# Minibinder design against an Actinomycetes SDR family oxidoreductase

Target, an SDR family oxidoreductase from Actinomycetes: MHRLDNHTAVVTGGGSGIGAASARRLAAEGAAVAVIDLHGDAAAQTAAAIREAGGRAASYVADVRDRERLGVVVDEVVAEFGEIGVVFTGAGVSGARVDSHELSEQDWRGVLDINLNGTFFTIQAALPSLLRRGGGSVVTCGSTSSFVATQGGLAPYRASKGGVKMLTQTLAVEYAPQGIRVNSVCPGAVKTNLSNNTAAIVPTGGTVRNPSKPLSVPLGRYGEADEIASVVAFLASSDASYVTGQAILVDGGVTAE

Starting binder: GWRAFLAAINDKDELRYLIVYLQNFIYHSQDLIQMLNNSITKFKKKAAKSSDPEKIAKLNKLIKRSREGIAELEADLAMAEEMLAAAKAKL

Co-folded model of the target and the binder:
């Protein structure tokens, strides 16, 4: 299926996890993919895998907290592949699991800076290119934490993902007249793999062991990164032409109960 | 493997970041295991209330799938705990 032929796609967090899976999936559907990650080796590995599979990709090193560097990377992507038609903001971190009254200022700011500010900076850098193209699709990475909270800490993570949901809605309304759709994929109960990515957050303490949660997964299994990536590709494509401003839960039914 | 990856880390700040990452990975894996255990409990309860053999068989298949997922997560958890212990010792 080639729903993204002649599209240039930017993927942050593309060196691992959902970002890497999304980069591969977008390329498999015909996009030229700019794989952006803080860890250059990881981004290069994803880009190489795409090229080995017959796709088009290049890797770029950037920290999503660095707005100036993101601007430079976007200019390089446009020079290499043409105007941007797809953005997936896959970069993000969980942060420390600490009771809120014990959470350091640094841990709070660090999570928001990557998850929320980094999402906005990435979109902001790409928007001029999307506008020159005459439209496109932006997919943010939310979470079940965009909708619900459970016990066990992660206040800055949940705040950041709530913010990403509202940012998604705001940009969707603002840029709809310009043919830009903006949606969020909201994963839940997805298996993560061990990675050599050491997280961009500067932690100040250990983790607090969470009490048991009442949640269950109706599908009876964890999700895979590729199952999130398929929704990213749908939202990126013209199959989603009437979908904008939405936060789409991909969580095996966790939040439906 | 991961031993070669860990051996290549020369910066103590990178090592501290790895330690926090592994702690969060362990928590996330434990969270998923708990969610799947909760699913098993719900499937068993539904099966105990049913007299329909086809429905019971489908619920037993879901329980088996949940147990397989837990086993995979437990293997990841064991590896992450081993890696965490090694990272702390290197620090």
């Amino acid at each position: 299926m080639h729903r993204l032929d002649n599209h240039t796609a930017v993927v942050t967090g593309g060196g691992s996890g959902i970002g890497a899976a999304s980069a591969r999936r977008l390329a498999a559907e015909g996009a030229a993919v700019a794989v952006i990650d803080l860890h250059g080796d990881a981004a290069a590995q994803t880009a190489a895998a795409i090229r080995e599979a017959g796709g088009r990709a290049a890797s770029y090193v950037a920290d999503v907290r660095d707005r100036e560097r993101l601007g430079v990377v976007v200019d390089e992507v446009v020079a290499e592949f043409g105007e941007i038609g797809v953005v997936f903001t896959g970069a993000g971190v969980s942060g420390a699991r600490v009771d809120s009254h014990e959470l350091s200022e640094q841990d709070w700011r660090g999570v928001l800076d990557i998850n929320l500010n980094g999402t906005f900076f990435t979109i902001q850098a790409a928007l001029p290119s999307l506008l020159r193209r005459g439209g496109g699709s932006v997919v943010t990475c939310g979470s079940t934490s965009s909708f619900v909270a459970t016990q066990g800490g992660l206040a800055p993570y949940r705040a950041s993902k709530g913010g990403v949901k509202m940012l998604t809605q705001t940009l969707a309304v603002e840029y709809a007249p310009q043919g830009i759709r903006v949606n969020s994929v909201c994963p839940g109960a997805v298996k993560t793999n061990l990675s050599n990515n050491t997280a961009a957050i500067v932690p100040t303490g250990g983790t607090v062991r969470n009490p048991s949660k009442p949640l269950s997964v109706p599908l009876g299994r964890y999700g895979e990164a590729d199952e999130i990536a398929s929704v990213v590709a749908f939202l990126a494509s013209s199959d989603a032409s009437y979908v904008t401003g939405q936060a789409i839960l991909v969580d095996g039914g966790v939040t439906a109960e | 493997g991961w031993r070669a990856f860990l051996a290549a880390i020369n910066d103590k700040d990178e090592l501290r970041y790895l330690i926090v990452y592994l702690q969060n990975f362990i928590y996330h894996s434990q969270d998923l295991i708990q969610m799947l255990n909760n699913s098993i409990t719900k499937f068993k309860k539904k099966a105990a209330k049913s007299s329909d053999p086809e429905k019971i068989a489908k619920l037993n298949k879901l329980i088996k799938r949940s147990r397989e997922g837990i086993a995979e997560l437990e293997a990841d958890l064991a590896m992450a705990e081993e890696m965490l212990a090694a990272a702390k010792a290197k620090l």

All structures and outcomes here came from prediction, and real binding may differ.

## Around target G95 and the A189–A200 loop

The first mutant changed N to Y at position 24, L to F at 73 and A to V at 80. N24 had hydrogen-bonded to the backbone of target G95, L73 lay against target K191 and Y222, and A80 grazed target L194. The predicted effect was negative. F73 and V80 packed against the same partners, but Y24 rested on target S94 without the hydrogen bond, and binder D76 lost its salt bridge to K191. These polar losses may have outweighed a new bridge from binder E72.

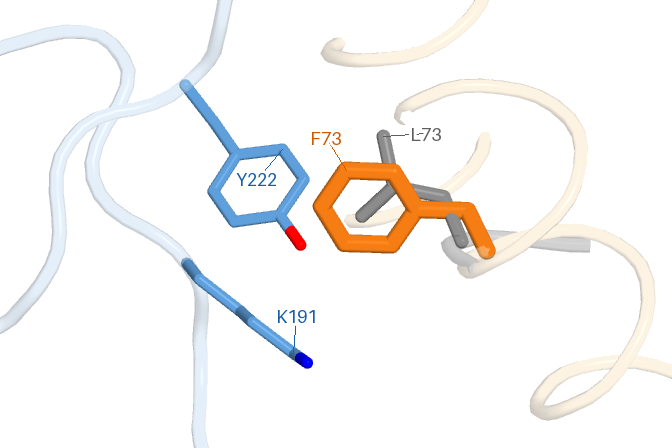
L to F at position 73 beside target K191 and Y222, with the old side chain gray, the new one orange and target residues blue. In every panel, a dashed line is a polar contact in that particular model; a bond that most other predictions lack is treated as absent in the text.

Next came F to Y at position 5, S to W at 29 and L to I at 32. F5 had touched target N196, L32 lay on target A189 and K191, and S29 had no stable partner. This mutant came out ahead in the prediction and became the parent sequence. I32 packed against target A189 and V190, W29 brushed K191, and Y5 made no lasting contact. A new hydrogen bond from binder Q30 to target N210 may have helped.

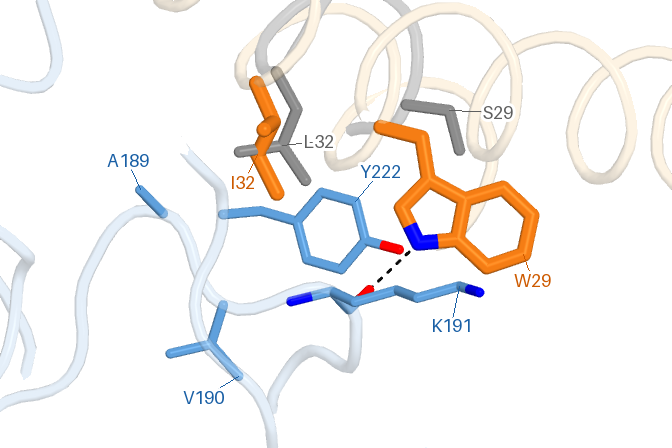
L to I at position 32 and S to W at 29, near target A189, V190, K191 and Y222.

Another mutant combined Y to L at position 21 with S to N at 39. Y21 had covered target N197–A199, and S39 hydrogen-bonded to the backbone of target V217. The modelled interaction got much weaker. N39 kept that bond, whereas L21 only skimmed the loop, suggesting that the broad ring mattered.

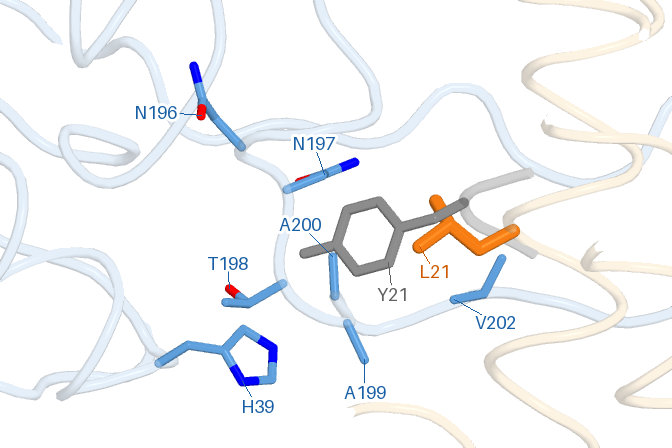
Y to L at position 21, beside target N196–A200.

## Target R97, K213–S216 and the flanking loop

D to P at position 31 was paired with N to Y at 38. D31 had formed salt bridges with target R97 and K213, and N38 hydrogen-bonded to the backbone of target K213 and L215. A predicted loss followed. Y38 lay along target P214–S216 without those bonds, and P31 offered no charge. Proline may also have strained the helix.

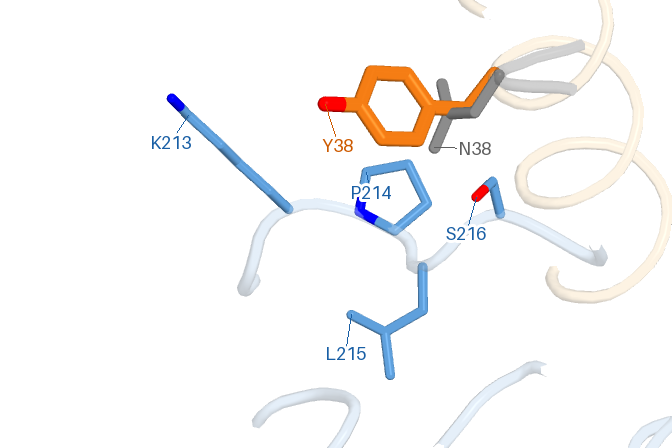
N to Y at position 38, along target K213–S216.

The next edits were Y to P at position 21, Y to L at 27 and K to L at 42. Y21 had rested on target N197–A199 and Y27 on target R97, while K42 hydrogen-bonded to target S216. The mutant was inferior by the score. L27 still met R97, but P21 packed only on target A200 and L42 could not hydrogen-bond to S216. Either loss could have contributed.

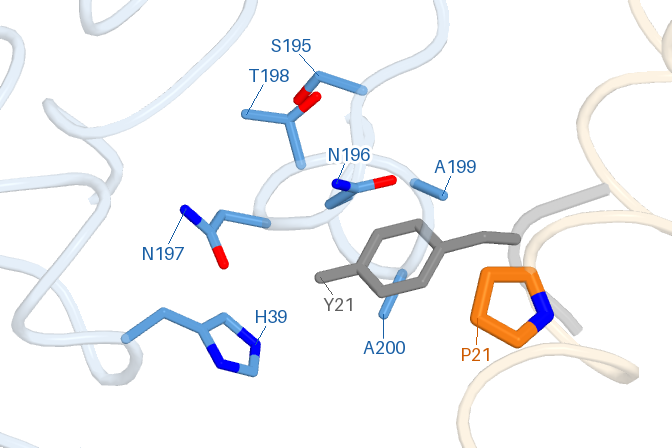
Y to P at position 21, beside target S195–A200.

Y to Q at position 27, K to E at 42 and D to N at 76 altered the partners of target R97, S216 and K191, respectively. The predicted effect was strongly negative. The binder shifted, and although Q27 stayed on R97, E42 and N76 hardly reached their partners. Neutralizing D76 removed its salt bridge, and E42 was plausibly repelled by nearby target E257.

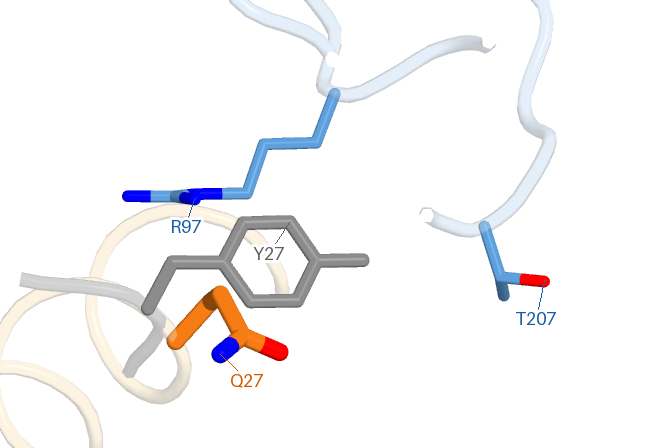
Y to Q at position 27, near target R97 and T207.

## Target T192–V202 and G220

One mutant carried Y to R at position 17 and S to A at 66. Y17 had lain across target A199–V202, and S66 hydrogen-bonded to the backbone of target G220. It gave a predicted gain and became the parent sequence. A66 gave up its bond, but R17 packed on target T198 and made a backbone-to-backbone hydrogen bond with A199. Binder Y5 and Y21 gained bonds to the backbone of target N197 and S195, respectively, so the loop probably sat better as a whole.

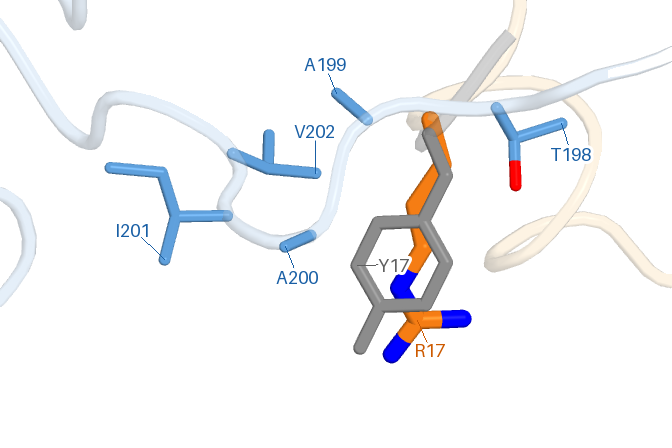
Y to R at position 17, beside target T198–V202.

R to Y at position 17 was then tried with S to M at 39 and R to L at 65. The old residues had contacted target T198 and A199, V217, and R221, respectively. The mutant fell far behind in the prediction, and the binder could not be placed reliably. Y17 had been accommodated earlier, which cast suspicion on the other edits, including a methionine unable to replace serine's hydrogen bond.

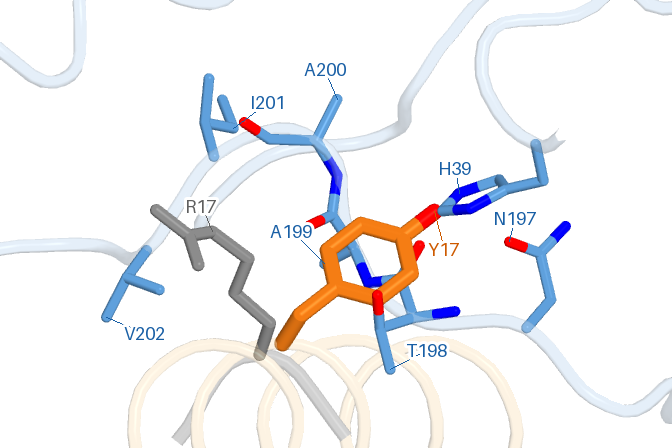
R to Y at position 17 near target N197–V202, with the mutant laid onto the earlier design's pose.

The following mutant had N to T at position 24, F to L at 25 and A to H at 66. N24 and A66 had lightly touched target G95 and G220, while F25 covered target T192–L194. The predicted loss was large. With the binding arrangement uncertain, no contacts could explain it, though histidine may have been too bulky beside G220.

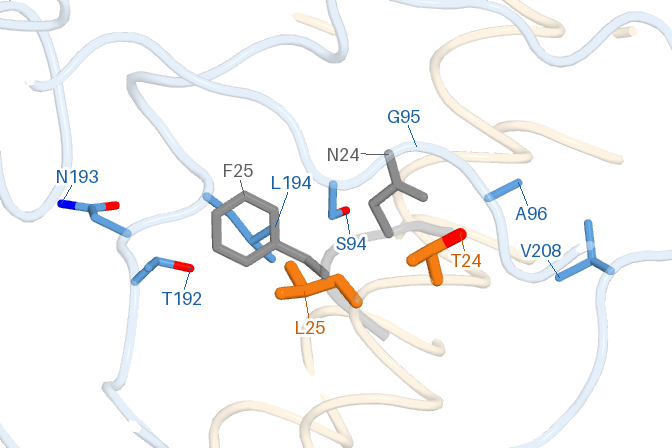
F to L at position 25 and N to T at 24, near target S94–A96 and T192–L194.

Y to F at position 21 came with Q to S at 30 and L to F at 73. Y21 had hydrogen-bonded to target S195 and packed along its loop, Q30 had no stable partner in this parent, and L73 touched target K191 and Y222. The modelled interaction weakened sharply. F73 kept its partners and S30 found none. F21 retained only target L194 and T198, and binder Y5 and R17 lost loop contacts too, suggesting that the tyrosine hydroxyl helped organize this region.

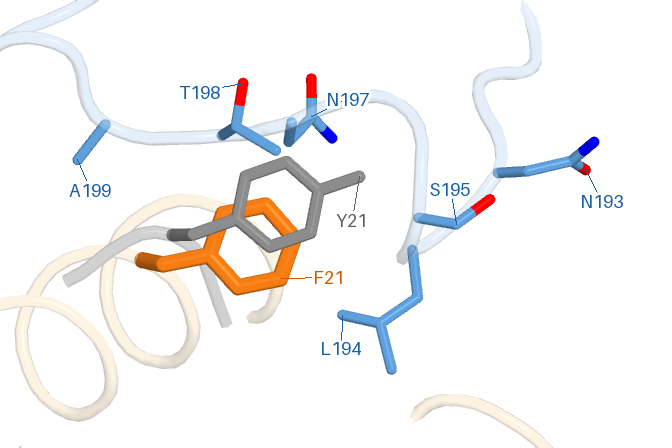
Y to F at position 21, among target N193–S195 and N197–A199.

## Around target L194, R97 and R221

R to V at position 16, L to A at 22 and Y to F at 27 were tested together. R16 had no lasting contact, L22 touched target L194, and Y27 lay on target R97 and R209. The prediction was essentially unchanged, and the parent sequence stayed. V16 reached target V202, perhaps offsetting A22's reduced contact with L194. F27 remained on R97, so its hydroxyl seemed dispensable.

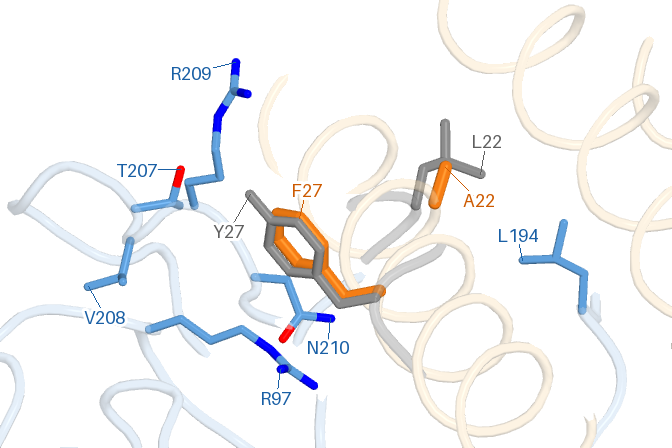
Y to F at position 27 and L to A at 22, near target R97, L194 and T207–N210.

F to Y at position 25 accompanied W to R at 29. F25 had covered target T192–L194, and in this parent W29 packed on L194 and hydrogen-bonded to the T192 backbone. The mutant came out behind in the prediction. Both new residues barely met the target, and binder L22 also left L194. Stripping the nonpolar cover from that leucine was a likely cause.

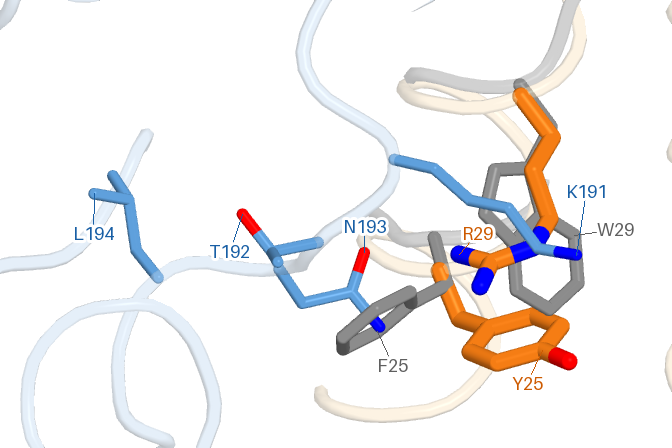
W to R at position 29 and F to Y at 25, beside target K191–L194.

Next were E to F at position 14 and R to E at 65. E14 had grazed target T198, and R65 lay against target R221. The mutant was far inferior by the score. E65 did form a salt bridge with R221, but F14 found no stable partner, and binder Y5 and R17 lost their bonds to target N197 and A199. The new charge pair apparently could not compensate for the loosened loop.

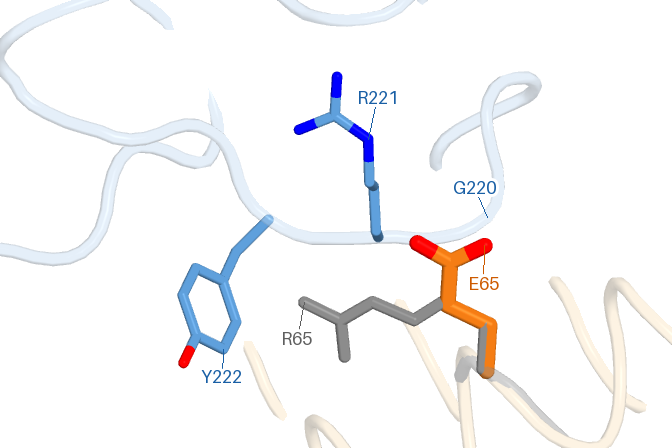
R to E at position 65, beside target G220–Y222.

F to V at position 25 was combined with A to E at 86. F25 had spanned target T192–L194, and A86 had no steady contact. The predicted effect was about neutral, so neither edit was kept. E86 found no partner, while V25 still touched L194, suggesting that a smaller nonpolar residue could suffice.

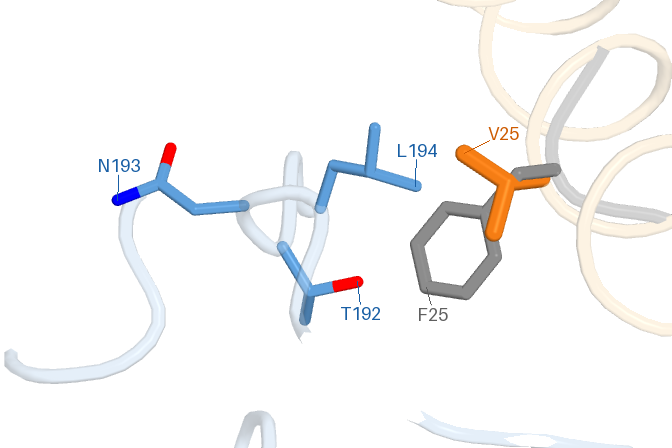
F to V at position 25, beside target T192–L194.

Another mutant brought I to V at position 19, G to N at 69 and M to Y at 83. G69 had brushed target Y222, and the others lacked stable contacts. The modelled interaction got stronger, and all three edits were kept. V19 remained without a partner and Y83 grazed target L194. N69 packed on target R221 and Y222 and hydrogen-bonded to the Y222 backbone, plausibly filling space that glycine had left empty. Binder D31 also regained its salt bridge to target K213.

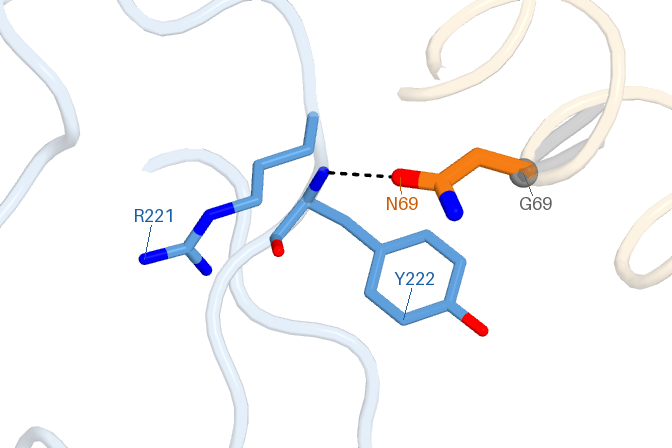
G to N at position 69, against target R221 and Y222.

## The whole interface

That mutant was the best overall, far ahead of the start in the prediction and with a confidently modelled interface. It carried Y5, R17, V19, W29, I32, A66, N69 and Y83.

Final binder: GWRAYLAAINDKDELRRLVVYLQNFIYHWQDIIQMLNNSITKFKKKAAKSSDPEKIAKLNKLIKRARENIAELEADLAMAEEYLAAAKAKL

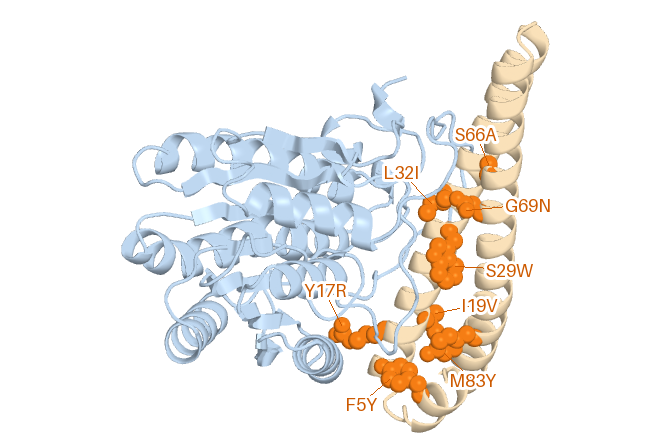
The final complex, with the target pale blue, the binder pale orange and side chains that differ from the start as orange spheres.

Edits always came in groups, so individual preferences remained inferences. The predictions favored a binder that hydrogen-bonded to the target's exposed loop backbone: Y5, R17 and Y21 along target S195–A200, H28 and W29 at target V190 and T192, N38 and S39 along target K213–V217, and N69 at target Y222. They also favored nonpolar cover for target L194, from W29 and F or V at position 25, and an aromatic ring at position 27 against target R97. Complementary charges completed the interface, with binder D31 facing target R97 and K213, K42 facing E257, and D76 facing K191.

The predictions argued against replacing Y21, K42 or R65, putting proline in the contact helix, enlarging position 39 or 73, and trading hydrogen bonds or salt bridges for bulk alone.